# Fitting a nanobody to a bacterial DNA-binding protein

Our target is a DNA-binding protein from Alphaproteobacteria.

Target sequence: MMKLRTAAQYCDLAPANFMREVAAGRLSLPVQLGGDDHWDREALDLDLSRLSGAVDDWRKDQPGLAAA

Starting nanobody, numbered sequentially along the chain: QVQLQESGGGLVQAGGSLRLSCTASGRTSSIKAAGWFRQAPGKDREFVAAILLRQGVSDNAGSVKGRFTISRDNAKNTVYLQMNSLKPEDTAVYYCAAAGPGGRGGLEGYDYWGQGTQVTVSS

A model of the two together, with the target as the first chain:
Amino acid sequence: MMKLRTAAQYCDLAPANFMREVAAGRLSLPVQLGGDDHWDREALDLDLSRLSGAVDDWRKDQPGLAAA
Amino acid sequence: QVQLQESGGGLVQAGGSLRLSCTASGRTSSIKAAGWFRQAPGKDREFVAAILLRQGVSDNAGSVKGRFTISRDNAKNTVYLQMNSLKPEDTAVYYCAAAGPGGRGGLEGYDYWGQGTQVTVSS
């Protein structure tokens, strides 16, 4: 679990840019731990793999959400 | 659980403006992010804009950057999408969506969805 500075550095982003990617939904949302936002490293790894094209873009292949 | 209700859709001429509203009810304190998605007939649902409710940080899809603005009013549990300079290609059903703590990146991180509101932009 990483706080903002560490999580942003892990993704090689300035903290403001890291939060913009979280807002965009490209990076996972944090959880509260000890009164601060913390990010799971493995969740960020999966996010980065998806963005690099290593994981299929599931948004295109999710028909159940379209029916809702 | 959380329920989302969109409003503000309708018919508008190209170049015009609309403001969509999304009001949350239920366990709204669990919502950490909210956003707008849209789906035109025969197309995949696409991201439009989203905002982190506590931080106020937002982002827009490139196709709407400079024209659409997302904002929030946490006291009213409401998120807005101001749509300016509307084009016929903006015609779609617009869905409000919300995510709780630890939501994964991508669409699967959004747990709550509204029913959608139709926006039609005539030429």

Every structure here, and every verdict on whether binding rises, falls or holds, is computed rather than measured.

## The binder's CDR3 and CDR2 loops

We begin in CDR3, with glycine 105 to alanine. The predicted change in binding is an increase. The starting design has no reliable placement on the target, but now Ala105 rests against target Arg26 and Leu27, and its backbone hydrogen-bonds to target Ser28 and Arg50. Alanine adds a methyl group and restricts the backbone, and either could help the loop settle. This variant becomes the reference, the best design so far, on which we build until another beats it.

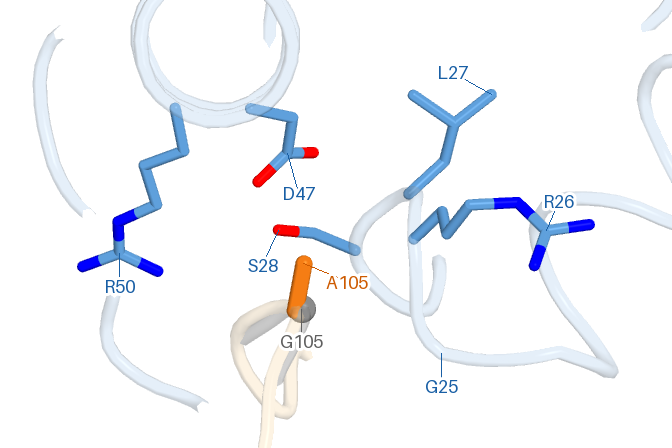
Glycine 105 to alanine near target Arg26, Leu27, Ser28 and Arg50, with the old side chain gray, the new one orange and target residues blue. Only one of the repeated predictions is pictured each time, with dashes for its possible hydrogen bonds; the text counts only contacts that most of the models share.

Next comes leucine 52 to arginine, in CDR2. In the model, this variant seems to bind far less strongly than the reference. Leu52 lies against target Val22 and Ala23, a nonpolar patch on a helix, and with arginine no convincing complex emerges. A long, charged side chain probably suits that patch poorly, and leucine stays.

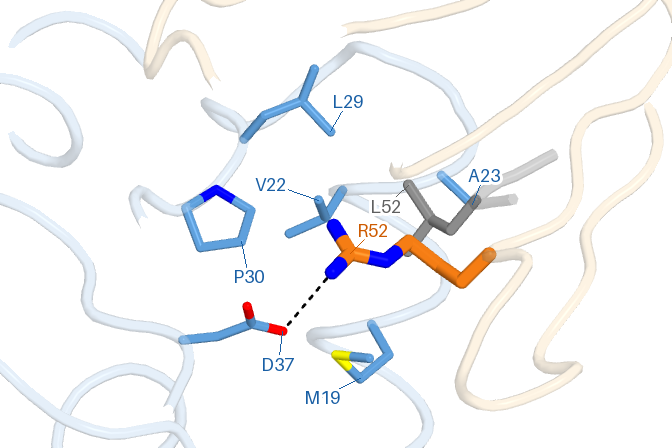
Leucine 52 to arginine, with target Met19, Val22 and Ala23.

As for leucine 107 to methionine, in CDR3, the binder ends up with better predicted binding. Leu107 leans on target Trp58, whereas Met107 finds no lasting partner, so the contacts don't explain the gain. Methionine joins the reference.

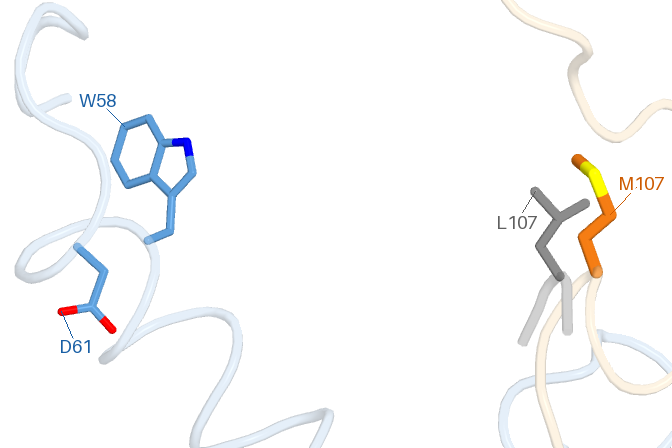
Leucine 107 to methionine, with target Trp58 and Asp61.

## Around target Leu29 and Pro30

Now we move to CDR1, for lysine 32 to methionine. The computed effect is an increase in binding. Lysine sits against target Leu29, and methionine against target Pro30. Both partners are nonpolar, so a flexible side chain without a charge may be more at home here. We carry Met32 forward.

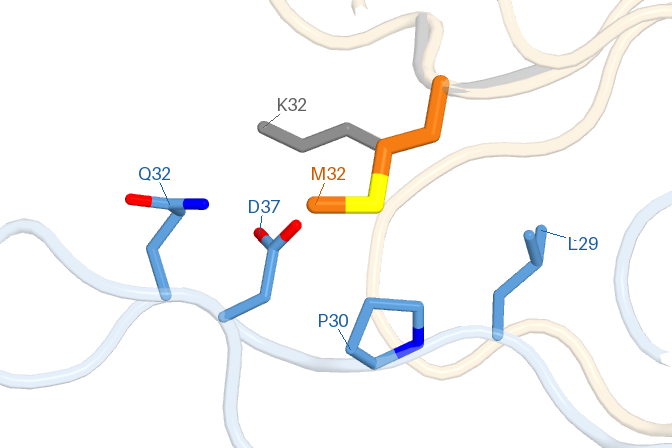
Lysine 32 to methionine, with target Leu29 and Pro30.

The next step pairs glutamine 55 to aspartate, in CDR2, with glycine 103 to alanine, in CDR3. This variant is predicted to bind less strongly than the reference. Gln55 lies against target Met19 and hydrogen-bonds to target Asp37, while the shorter Asp55 loses that bond and only grazes Met19. Ala103 keeps glycine's backbone hydrogen bond with target Leu29 and adds packing against it. We might suspect the aspartate, but this step cannot separate the two, and the pair is set aside.

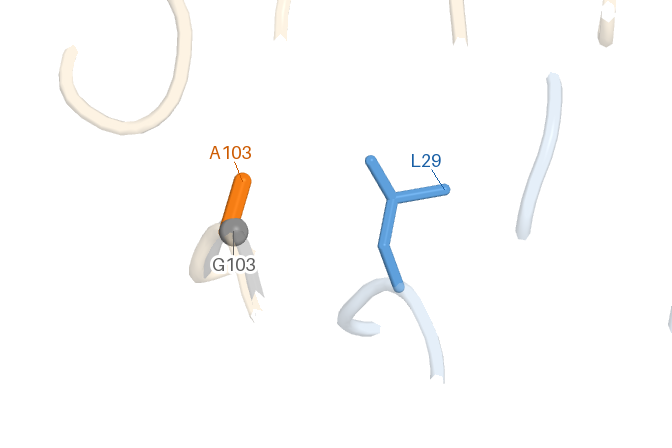
Glycine 103 to alanine, with target Leu29.

With alanine 33 to serine, in CDR1, the binder is expected to bind about as well as before. Either small side chain rests on target Leu29, so the hydroxyl appears to make little difference. Binder Val57 also picks up a contact with target Ala23, without evident benefit. The reference keeps alanine.

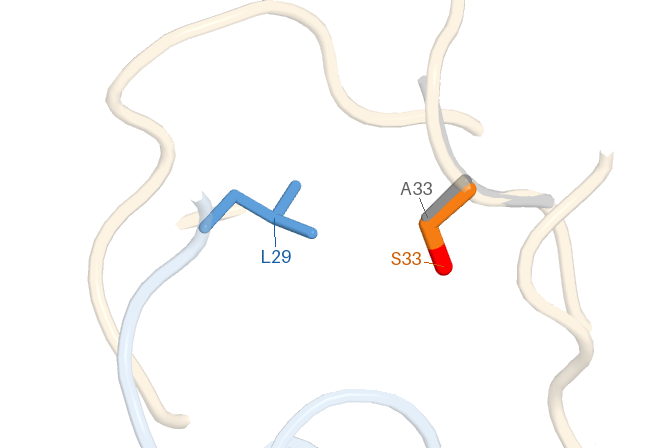
Alanine 33 to serine, with target Leu29.

Alanine 33 to serine then returns alongside aspartate 111 to alanine, in CDR3. The predicted change in binding is essentially none. Ser33 again meets target Leu29, and position 111 has no persistent contact with or without its charge, which may be why it tolerates the substitution. Neither is kept.

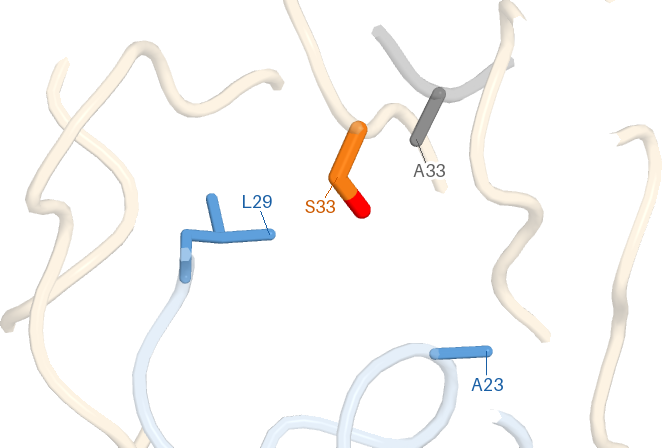
Alanine 33 to serine, with target Ala23 and Leu29.

Take proline 101 to histidine, also in CDR3. From the prediction, it seems this variant binds less strongly than the reference. Proline only brushes target Pro30 and Val31, and histidine does the same while just reaching target Gln32. Such light contacts explain little, though proline's ring may help hold the loop in shape. We keep proline.

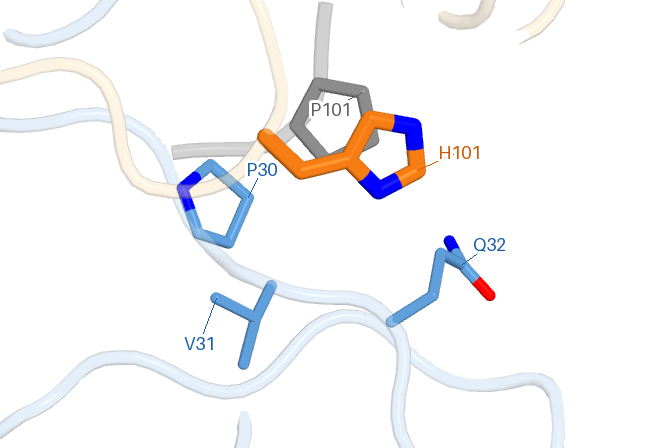
Proline 101 to histidine, with target Pro30, Val31 and Gln32.

## CDR2 and target Asp37

As for glutamine 55 to glutamate, modelled binding ends up about where it was. Glutamate has glutamine's reach and still lies against target Met19, but the hydrogen bond to target Asp37 gives way to neighboring negative charges. Recall that aspartate, with the same charge, nearly loses Met19. That suggests length matters more than charge here, although we saw aspartate only in a pair. Gln55 remains.

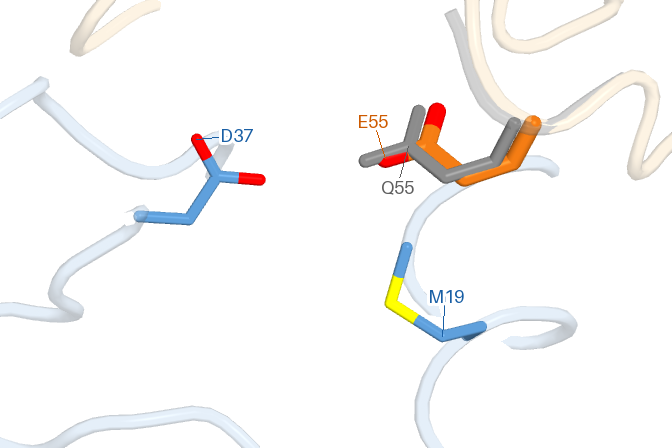
Glutamine 55 to glutamate, with target Met19 and Asp37.

Now two CDR2 substitutions come together: leucine 52 to isoleucine and arginine 54 to leucine. The computed change in binding is a decrease. Isoleucine still covers target Val22 and Ala23, but Leu54 gives up arginine's salt bridge to target Asp37 and finds no stable contact in exchange. Binder Asp44, in the framework, also comes close to the like-charged target Asp61. The lost bridge is a plausible cause, though not an isolated one, and we keep neither substitution.

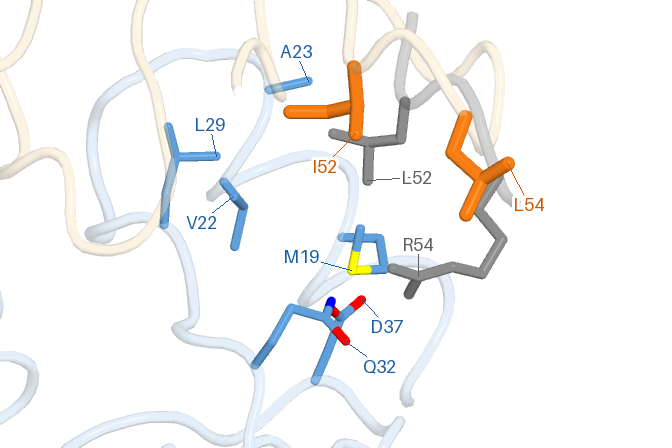
Leucine 52 to isoleucine and arginine 54 to leucine, with target Val22, Ala23 and Asp37.

## The CDR3 backbone and its neighbors

Back in CDR3, we have glycine 103 to glutamine. The modelled variant appears to bind far less strongly than the reference. Gly103 pairs its backbone with that of target Leu29. Gln103 instead bonds through its backbone to target Ser28, lies against target Val31 and Asp40, and hydrogen-bonds to the backbone of that aspartate.

But the binder shifts on the target. Its Ala105 loses both the packing against target Arg26 and the backbone bond to target Arg50, and its Glu108 loses a salt bridge to that same Arg50. The new contacts apparently cannot repay those losses, so the reference stands.

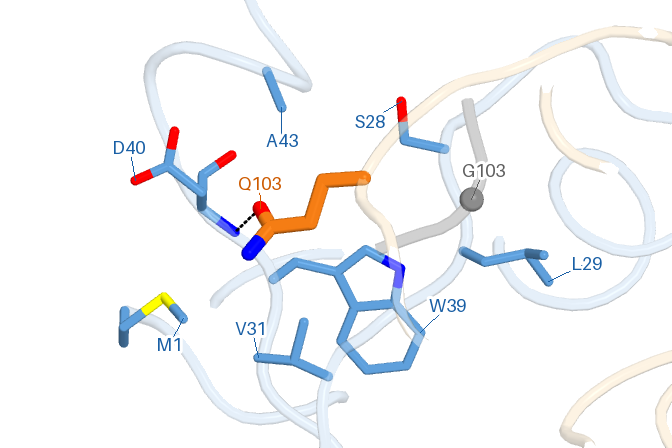
Glycine 103 to glutamine, with the old binder laid onto the new pose near target Ser28, Leu29, Val31 and Asp40.

With alanine 105 to glycine, which reverses our first step, predicted binding ends up worse. The backbone bonds to target Ser28 and Arg50 survive, but the packing against target Arg26 and Leu27 disappears. This supports the idea that the methyl group itself is useful, and Ala105 stays.

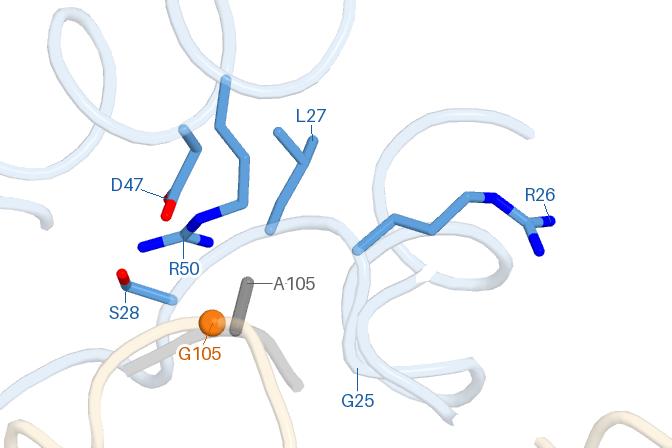
Alanine 105 to glycine, with the old binder laid onto the new pose near target Arg26, Leu27, Ser28 and Arg50.

For glycine 100 to aspartate, the expected change in binding is negligible. Both residues merely skim target Leu29, so this CDR3 position seems to have room for a side chain, even a charged one. The reference is unchanged.

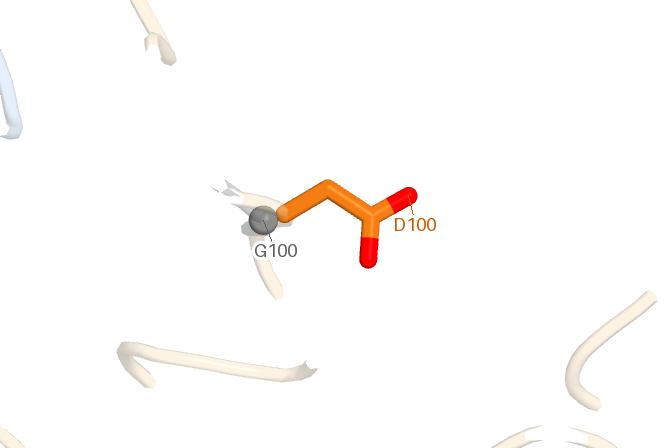
Glycine 100 to aspartate, with the old binder laid onto the new pose and no target residue close enough to draw.

Two positions along comes glycine 102 to isoleucine. This variant is predicted to bind far less strongly than the reference. Gly102 forms a backbone-to-backbone hydrogen bond with target Pro30, and with isoleucine the binder can no longer be placed with confidence. A bulky, branched residue may block that close approach or forbid the backbone shape it needs. Glycine stays.

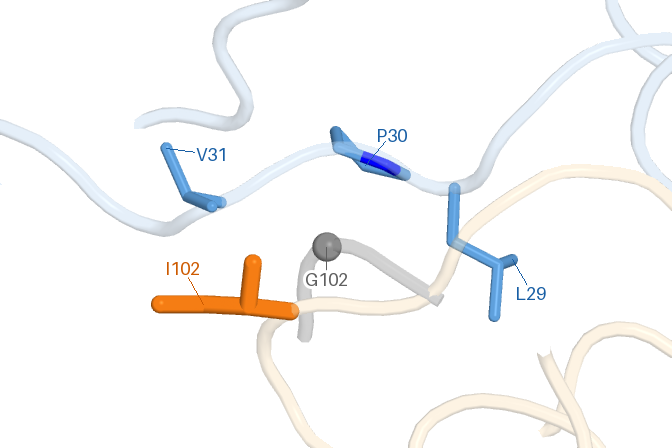
Glycine 102 to isoleucine, with the variant laid onto the earlier design's pose near target Leu29, Pro30 and Val31.

As for glycine 100 to leucine together with glycine 103 to alanine, the binder ends up binding better in the model. Leu100, like glycine, has only a glancing contact with target Leu29. Ala103 preserves the backbone bond to Leu29 and adds packing against it. That packing is a tempting explanation, but Ala103 also appeared in the unfavorable pair with Asp55, and neither of the present substitutions has been tested alone. Both enter the reference.

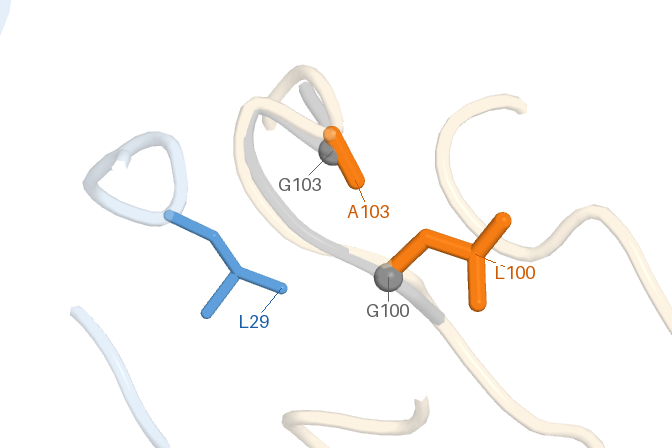
Glycine 100 to leucine and glycine 103 to alanine, with the old binder laid onto the new pose near target Leu29.

Now consider arginine 54 to asparagine, in CDR2, with alanine 105 to isoleucine, in CDR3. The predicted change in binding is a large decrease. In the reference, Arg54 bridges to target Asp37, while Ala105 meets target Arg26 and Leu27 and bonds through its backbone to target Ser28 and Arg50. The variant has no dependable bound arrangement. Asparagine lacks arginine's charge and reach, and isoleucine may be too bulky, so either or both could be responsible. Neither is kept.

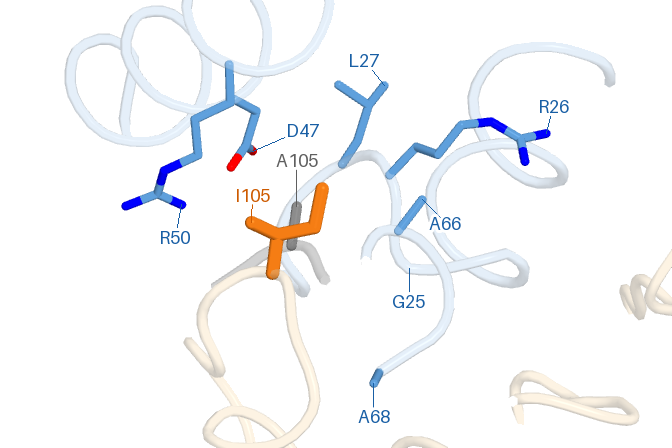
Alanine 105 to isoleucine, with target Gly25, Arg26, Leu27 and Arg50.

## The whole interface

The best design overall carries lysine 32 to methionine, glycine 100 to leucine, glycine 103 to alanine, glycine 105 to alanine and leucine 107 to methionine. It is predicted to bind far better than the start, with moderate confidence in the modelled interface.

Final sequence: QVQLQESGGGLVQAGGSLRLSCTASGRTSSIMAAGWFRQAPGKDREFVAAILLRQGVSDNAGSVKGRFTISRDNAKNTVYLQMNSLKPEDTAVYYCAAALPGARAGMEGYDYWGQGTQVTVSS

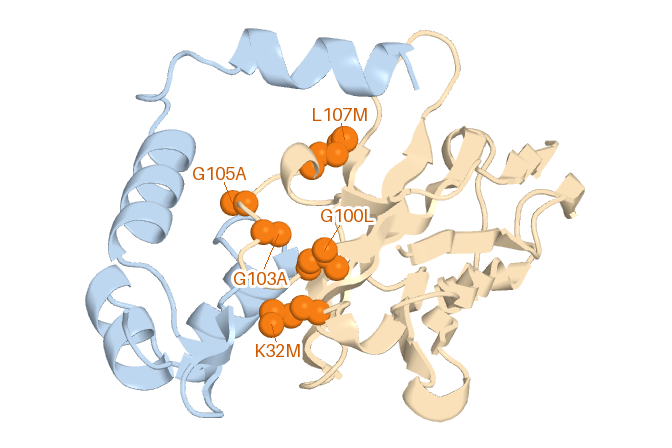
The final complex, with the target pale blue, the binder pale orange and side chains that differ from the start as orange spheres.

So what does this target want? The predictions favor a CDR3 whose backbone runs close along the target loop from Gly25 to Pro30, hydrogen-bonding through binder positions 102, 103, 105 and 106. Small residues suit that stretch: glycine at 102, glycine or alanine at 103, and alanine at 105. Binder Gly106 was never varied.

Around it, they favor nonpolar contacts, with binder Met32 on target Leu29 and Pro30, a small residue at 33, and Leu52 on target Val22 and Ala23. At binder position 55, glutamine or glutamate reaches target Met19. The model also retains salt bridges from binder Arg54 to target Asp37 and from binder Glu108 to target Arg50, along with binder Val57 and Asp59 against the target helix spanning Met19 to Ala24, though no step isolates these. Binder Met107 is favored for reasons the contacts don't reveal, and positions 100 and 111 look tolerant.

The predictions argue against arginine at 52 and histidine at 101, counsel caution about giving up Arg54, and strongly disfavor bulky side chains where the CDR3 backbone meets the target.